The target is the protein component of ribonuclease P from an unclassified Candidatus Saccharibacteria bacterium.

Target sequence: MLRHVNRFHGHGSLRYVYMRGQAIRSSQLTMKYIANPRRRHGRFSVVISKKVLKSAVKRNRVRRRIYEIVRLELPHIRGGFDVVIMVFSPEVLLMPHDDLRTAVKQLFSQAGLYK

Starting nanobody, numbered sequentially: EVQLLESGGGLVQPGGSLRLSCAASGFNFDIYLISWVRQAPGKGPEWVSGIYSIVDITYYADSVQGRFTISRDNSKNTLYLQMNSLRAEDTAVYYCARERLFATGSVGDPEYYDSRGQGTLVTVSS

Predicted starting complex, target first:
């Protein structure tokens, strides 16, 4: 599970990433990100609404799956970014782990987050 | 083919209100991020407001925060901008614009979008 220091929330921090951040998107996921040089660690947030998945249990399962992928990629990722991953499709709930991992890694690669 | 059609513009006095509409067709409205962008005469485009419709996230430029509200009709591919407490500096042609798939940059950059409508004119004048 991704450590607490590598997660963030709060309206101000999220709004800043939404307004000033860059975007990379796919059919199921959108990633918004911005450099935050005041921080040594990357920070990540996963956003999924009731409109995508009505069940809170299912939303939490998707969050845990994506956070675990982030945790596994973290040693290869540059610090000093705030990153929001938005889930746009309920299909993510049923995606095989390898497919979801590939989708997240492609977003990270396109955004230039890897060392 | 992607189509975005703005409507609801007009002439209004300072302090007045207008509601703009954007009818979208030819694409999956739920997976694209849609913004209102305005262009005043003789000036460059200015981002106004955006919505990530499927995830219920809305956000606004500082110049319109608290006065404008972006929304969508759940049963339609239609985006709205409720504009209250209008000022002379809000005079512009208003466009709804779709974010480019794999966009880089920010909402303020024209290259962030791959489609927009023809626009609807809002004039705020005494």
């Amino acid at each position: 599970m991704l450590r607490h220091v590598n997660r963030f929330h709060g309206h101000g921090s999220l709004r800043y990433v939404y307004m000033r951040g860059q975007a990379i998107r796919s059919s199921q996921l959108t990633m918004k990100y911005i450099a935050n040089p005041r921080r040594r660690h990357g920070r990540f947030s996963v956003v999924i609404s009731k409109k995508v998945l009505k069940s809170a249990v299912k939303r939490n399962r998707v969050r845990r799956r994506i956070y675990e992928i982030v945790r596994l990629e973290l040693p290869h990722i540059r610090g000093g970014f705030d990153v929001v991953i938005m889930v746009f499709s309920p299909e993510v709930l049923l995606m095989p782990h390898d497919d979801l991992r590939t989708a997240v890694k492609q977003l990270f690669s396109q955004a230039g987050l890897y060392k | 083919e992607v189509q975005l059609l703005e409507s609801g513009g007009g002439l209004v006095q300072p302090g007045g209100s207008l509601r703009l509409s954007c009818a979208a067709s030819g694409f999956n409205f739920d997976i694209y991020l849609i913004s209102w962008v305005r262009q005043a005469p003789g000036k460059g485009p200015e981002w106004v407001s955006g919505i990530y419709s499927i995830v219920d996230i809305t956000y606004y430029a500082d110049s319109v925060q608290g006065r404008f509200t972006i929304s969508r009709d759940n049963s339609k591919n239609t985006l709205y901008l409720q504009m209250n407490s209008l000022r002379a500096e809000d005079t512009a042609v208003y466009y709804c614009a779709r974010e480019r798939l794999f966009a880089t940059g920010s909402v303020g950059d024209p290259e962030y979008y791959d489609s927009r409508g023809q626009g609807t004119l809002v004039t705020v004048s005494s």

All structures and binding outcomes here are computed predictions, and none has been measured.

## Round 1: Positions 31, 57 and 102

The nanobody receives Ile31→Pro in CDR1, Ile57→Tyr in CDR2 and Phe102→Tyr in CDR3. The starting design has no reliable placement, so the old residues have no assignable contacts. Together, the substitutions seem to help predicted binding, and the variant becomes the current lead.

The Pro31 backbone hydrogen-bonds to target Arg25, and Tyr57 rests against target Tyr18. Tyr102 touches target Ile24 and pairs backbones with target Ala23. Anchoring all three loops may settle the nanobody, though no single substitution can be credited.

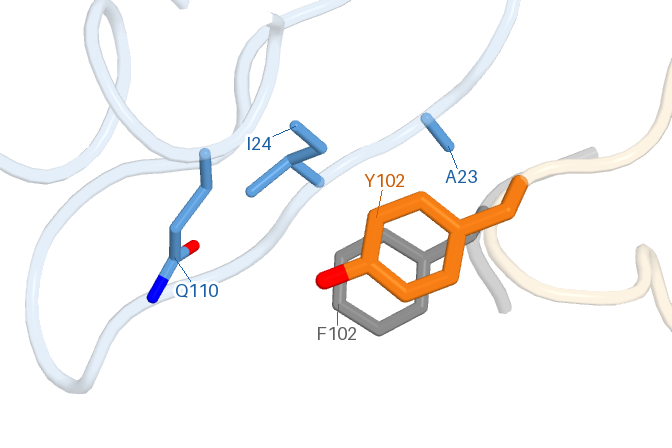
Phe102→Tyr near target Ala23, Ile24 and Gln110, with the old binder overlaid on the new pose (old side chain gray, new orange, target blue). Only one of the repeated predictions is pictured each time, with dashes for its possible hydrogen bonds; a bond that most other predictions lack is treated as absent in the text.

## Round 2: Positions 59, 102 and 105

Next come Tyr59→Leu, Tyr102→Trp and Gly105→Asp. Tyr59 contacts target Tyr18 and Met19 and hydrogen-bonds to the former's backbone. Tyr102 meets target Ala23 and Ile24, while Gly105 grazes target Arg20.

Predicted binding is greatly diminished, and the lead stands. No dependable complex emerges. Leucine cannot make the side-chain hydrogen bond of Tyr59, which is one possible cost.

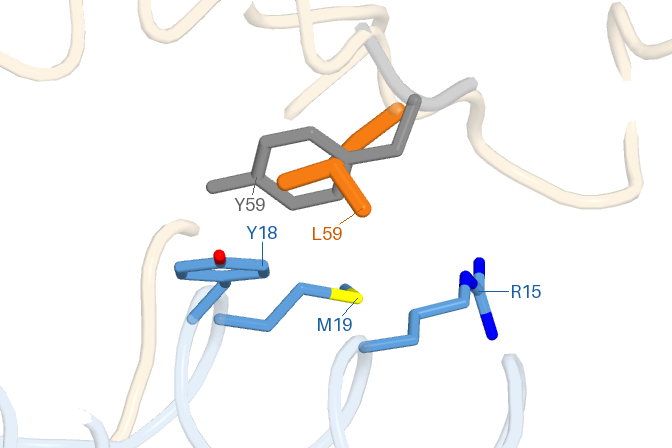
Tyr59→Leu beside target Arg15, Tyr18 and Met19.

## Round 3: Positions 55, 57 and 107

Val55→Ala, Tyr57→Leu and Val107→Tyr replace residues touching target Met86, Tyr18 and Met19, respectively. Val107 also pairs backbones with that methionine.

Applied to the current lead, the set strongly disfavors modelled binding and is dropped. The variant cannot be placed reliably. Shrinking two side chains while enlarging another may spoil the fit.

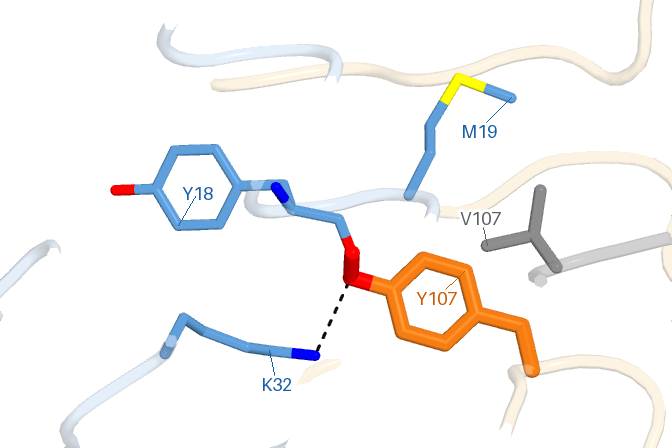
Val107→Tyr with target Tyr18, Met19 and Lys32.

## Round 4: Positions 52, 55 and 101

This round combines Tyr52→Trp, Val55→Leu and Leu101→Glu. Tyr52 sits among target Tyr18, Lys32 and Met86, hydrogen-bonding to the lysine. Val55 touches target Met86, and Leu101 touches target Ala23 and Arg25.

Against the target, the variant is predicted to perform far worse than the current lead, which stays. Its position is unresolved, and larger residues at 52 and 55 may crowd their shared patch.

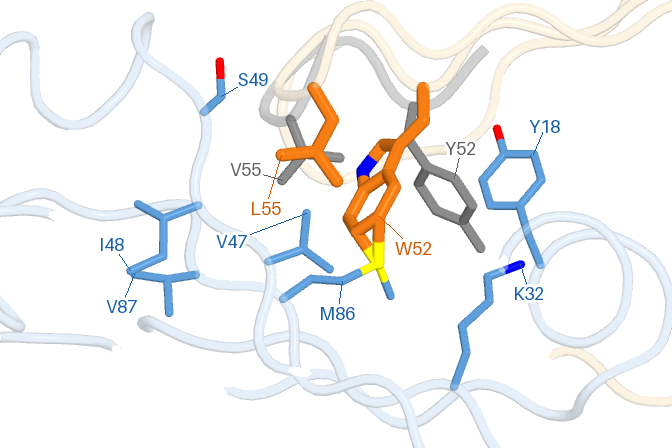
Tyr52→Trp and Val55→Leu near target Tyr18, Lys32 and Met86.

## Round 5: Positions 30, 100 and 101

The substitutions are Asp30→Leu, Arg100→Lys and Leu101→Tyr. Of the old residues, only Leu101 has steady contacts, with target Ala23 and Arg25. The combination appears to help computed binding and is carried forward.

The backbones of Lys100 and Tyr101 now hydrogen-bond to target Arg25, and Tyr101 lies against it, plausibly because aromatic rings suit arginine's flat, charged group. Leu30 has no steady partner. Elsewhere, Ile54 replaces Val55 against target Met86, and Tyr59 reaches target Arg15 but loses its hydrogen bond, so the benefit may be spread out.

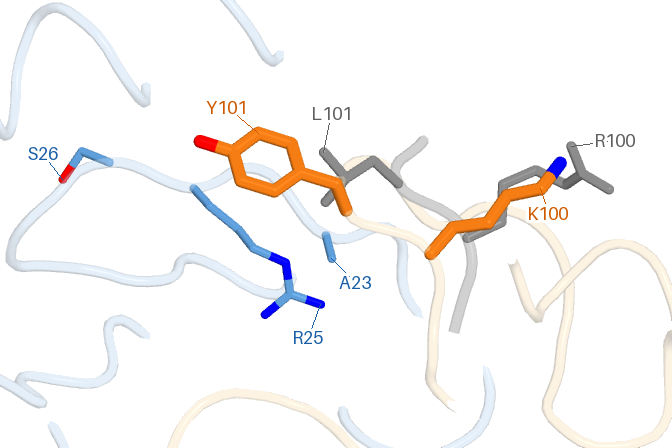
Leu101→Tyr and Arg100→Lys with target Ala23, Arg25 and Ser26.

## Round 6: Position 32

Tyr32→Lys alone replaces a CDR1 ring lying against target Arg25. Modelled binding is sharply diminished, so Tyr32 stays.

No trustworthy bound structure results. Lysine removes the ring and brings a positive charge near the arginine, probably trading packing for repulsion.

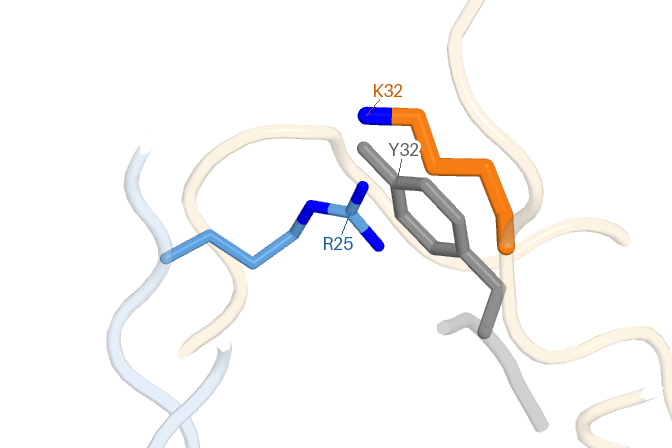
Tyr32→Lys beside target Arg25.

## Round 7: Positions 31, 52 and 103

Pro31→Ile, Tyr52→Leu and Ala103→Ser come together. Pro31 engages target Arg25 and Phe88, Tyr52 meets target Tyr18, Lys32 and Met86, and Ala103 pairs backbones with target Ala23.

In the current lead, these changes heavily disfavor predicted binding and are discarded. The model finds no settled arrangement. Losing proline's rigidity or tyrosine's hydrogen bond to target Lys32 could contribute.

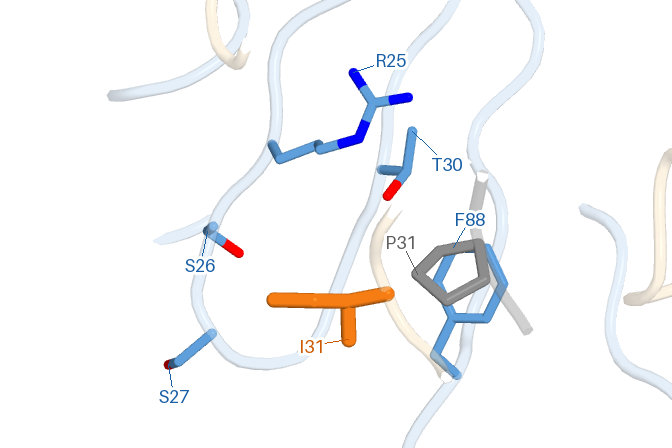
Pro31→Ile near target Arg25, Thr30 and Phe88.

## Round 8: Positions 32, 59 and 105

Here the substitutions are Tyr32→Glu, Tyr59→Phe and Gly105→His. Tyr32 leans on target Arg25, Tyr59 contacts target Arg15, Tyr18 and Met19, and Gly105 skims target Arg20 and Gly21.

The variant is expected to bind far worse than the current lead and is set aside. Its contacts cannot be assigned. Glutamate might seem a natural partner for arginine, but any attraction is insufficient in this combination.

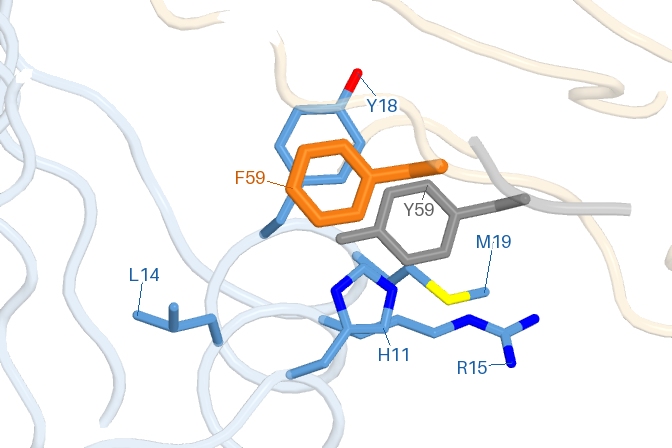
Tyr59→Phe with target Arg15, Tyr18 and Met19.

## Round 9: Position 107

Val107→Pro alters a CDR3 residue that touches target Met19 and shares a backbone hydrogen bond with it. The substitution seems to help predicted binding greatly, giving a new lead.

Pro107 keeps the packing without the hydrogen bond. In CDR2, Tyr52 gains a hydrogen bond to the backbone of target Tyr18, Val55 meets that same residue, and Tyr57 reaches target Arg15, although Leu33 leaves target Met19. Proline restricts the backbone, which may hold CDR3 in a shape that seats the neighboring loop better.

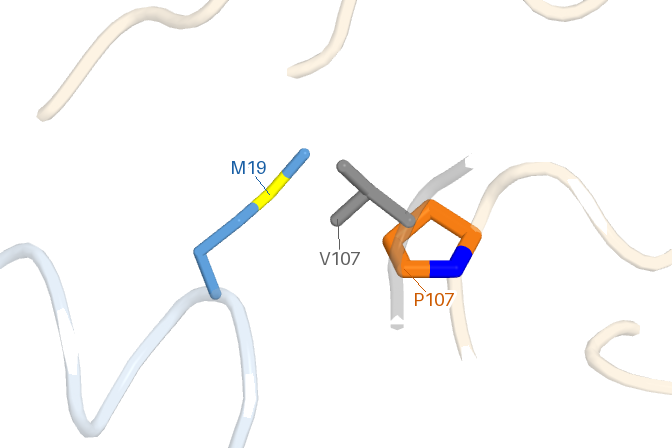
Val107→Pro beside target Met19.

## Round 10: Position 31

Pro31→Trp replaces a residue nestled against target Thr30 and Phe88, its backbone bonded to target Arg25. Computed binding is much diminished, and proline is retained.

The variant has no reliable docking position. Tryptophan may be too large for this spot, and it also releases proline's constraint on CDR1.

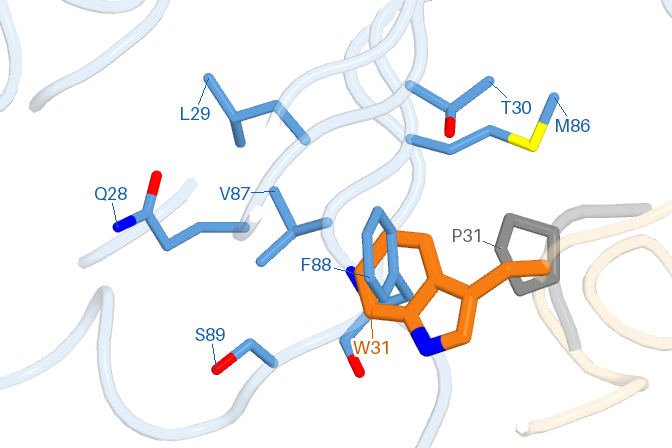
Pro31→Trp overlaid on the earlier design's pose, near target Thr30, Met86 and Phe88.

## Round 11: Positions 52, 103 and 104

This variant carries Tyr52→Phe, Ala103→Gly and Thr104→Asn. Tyr52 hydrogen-bonds to the target's Lys32 and Tyr18 backbone, Ala103 pairs with target Ala23, and Thr104 touches target Gln22.

Applied to the current lead, the trio strongly disfavors predicted binding and is not kept. No clear complex forms in the model. Phenylalanine's missing hydroxyl and glycine's flexibility are both plausible causes.

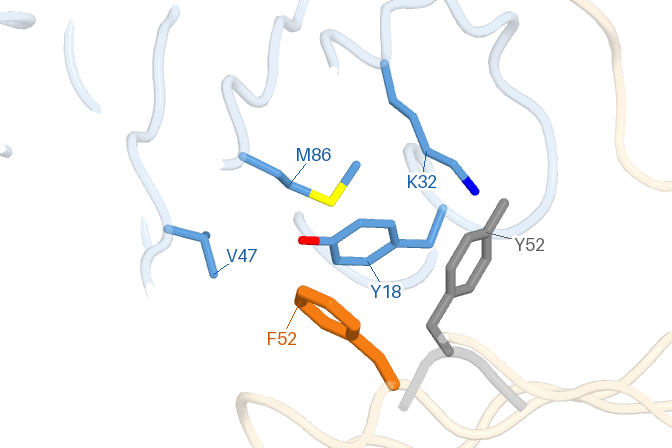
Tyr52→Phe among target Tyr18, Lys32, Val47 and Met86.

## Round 12: Position 101

Tyr101→Trp is tested alone. In the current lead, Tyr101 lies against target Arg25 and hydrogen-bonds to it through both backbone and side chain. The variant performs far worse in predicted binding, so tyrosine remains.

Trp101 preserves the packing and the bond from its own backbone, and even reaches target Ser26. However, the side-chain bond to the arginine's backbone disappears, suggesting that a well-placed hydroxyl is worth more here than extra ring surface.

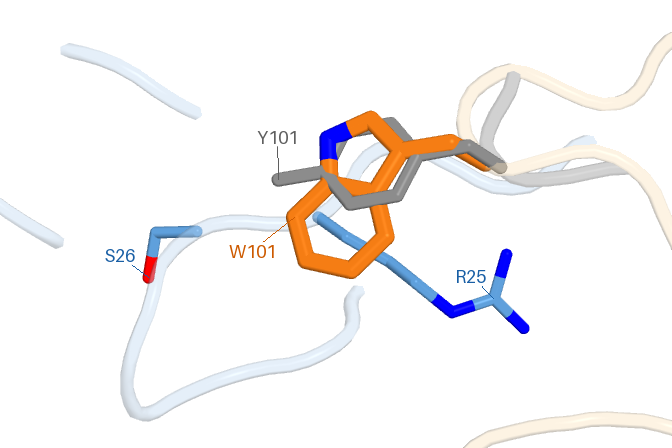
Tyr101→Trp beside target Arg25 and Ser26.

## Round 13: Positions 57, 101 and 103

Tyr57→Thr and Ala103→Asp now accompany Tyr101→Trp. Tyr57 hydrogen-bonds to target His11 and covers target Leu14, Arg15 and Tyr18. Tyr101 and Ala103 hold target Arg25 and Ala23, respectively.

The set seems to hurt modelled binding badly and is dropped, with no credible pose to inspect. Trp101 is already costly alone, so the effects of the other two remain unclear.

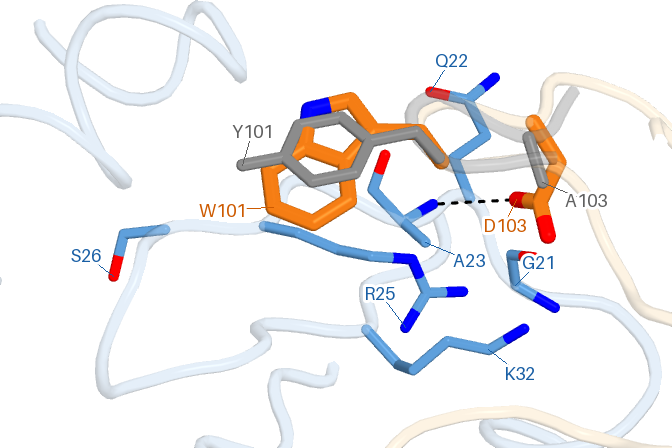
Ala103→Asp and Tyr101→Trp near target Gln22, Ala23 and Arg25.

## Round 14: Positions 31, 53 and 55

Pro31→Ile joins Ser53→Pro and Val55→Leu. Pro31 contacts target Arg25, Thr30 and Phe88, the Ser53 backbone hydrogen-bonds to target Lys51, and Val55 touches target Tyr18.

Expected binding is severely diminished, leaving the lead unchanged. The variant's placement is uncertain. Removing one proline and adding another may reshape both CDR1 and CDR2.

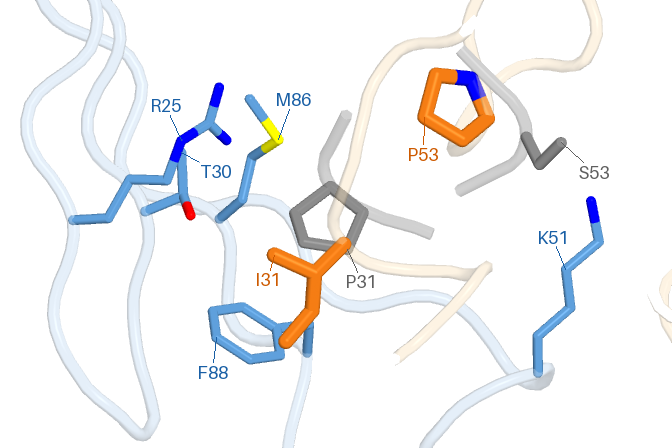
Pro31→Ile and Ser53→Pro overlaid on the earlier design's pose, with target Arg25, Thr30, Lys51 and Phe88.

## Round 15: Positions 30, 53 and 102

The substitutions are Leu30→Gln, Ser53→Arg and Tyr102→Phe. Leu30 and Ser53 both contact target Lys51, while Tyr102 rests on target Ile24.

Made in the current lead, they strongly disfavor computed binding and are discarded. No reliable contacts remain to explain this, though arginine near target Lys51 could be repelled.

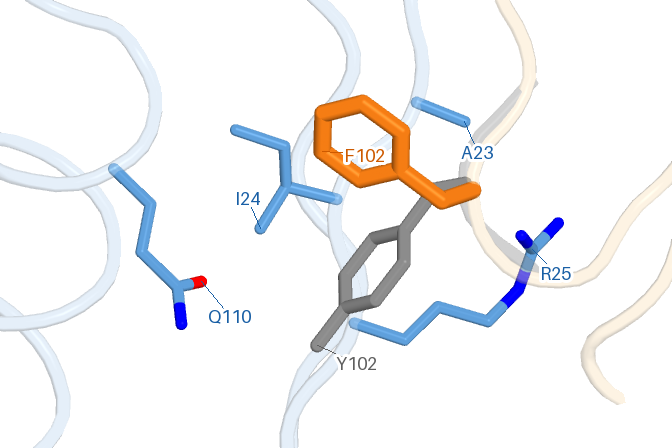
Tyr102→Phe near target Ala23, Ile24, Arg25 and Gln110.

## Round 16: Positions 57, 102 and 107

Tyr57→Ile, Tyr102→Gln and Pro107→Val are combined. Tyr57 spans target His11, Leu14, Arg15 and Tyr18, Tyr102 touches target Ile24, and Pro107 touches target Met19. Against the target, the variant is predicted to perform far worse than the current lead and is not adopted.

Ile57 loses target His11 and Leu14. Gln102 keeps target Ile24 and adds a hydrogen bond to the backbone of target Arg25, while Val107 still meets target Met19. Reversing the proline substitution probably costs much, and reduced coverage at 57 may add to it.

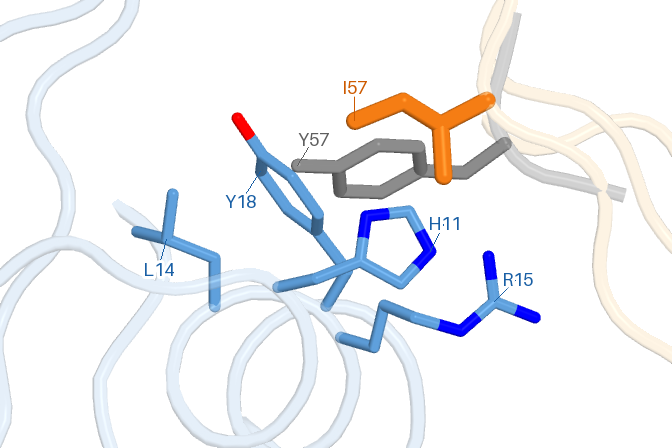
Tyr57→Ile with target His11, Leu14, Arg15 and Tyr18.

## What the predictions favor

The best design comes from round 9 and is predicted to bind far better than the start. It carries Asp30→Leu, Ile31→Pro, Ile57→Tyr, Arg100→Lys, Leu101→Tyr, Phe102→Tyr and Val107→Pro.

Final sequence: EVQLLESGGGLVQPGGSLRLSCAASGFNFLPYLISWVRQAPGKGPEWVSGIYSIVDYTYYADSVQGRFTISRDNSKNTLYLQMNSLRAEDTAVYYCAREKYYATGSPGDPEYYDSRGQGTLVTVSS

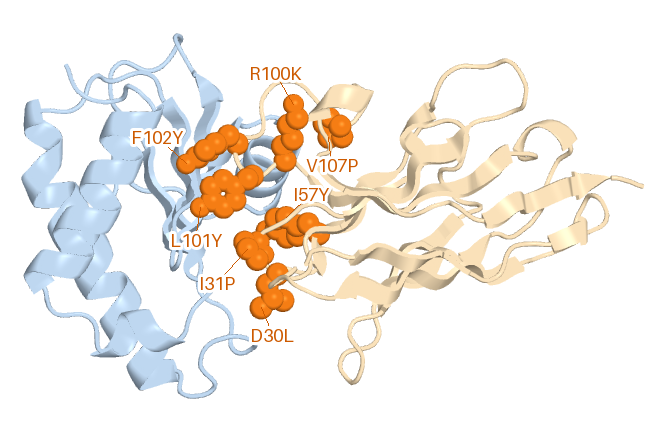
The final complex, with the target pale blue, the binder pale orange and side chains that differ from the start as orange spheres.

Along the target strand from Gln22 to Arg25, the predictions favor backbone hydrogen bonds from CDR3, with binder Tyr32 and Tyr101 against the arginine. Binder Glu99 forms salt bridges with target Arg25 and Lys32, and binder Asp56 with target Lys51, although neither acid is tested by substitution.

Along the target helix from His11 to Met19, they favor tyrosines at binder positions 52, 57 and 59, each supplying both packing and hydrogen bonding. That evidence comes from combined substitutions. Single substitutions support compact, rigid prolines at binder position 107, against target Met19, and position 31, against target Thr30 and Phe88.

The clearest things to avoid in the binder are tryptophan at 31 or 101 and lysine at 32. More tentatively, the predictions discourage stripping rings or hydroxyls from the CDR2 tyrosines.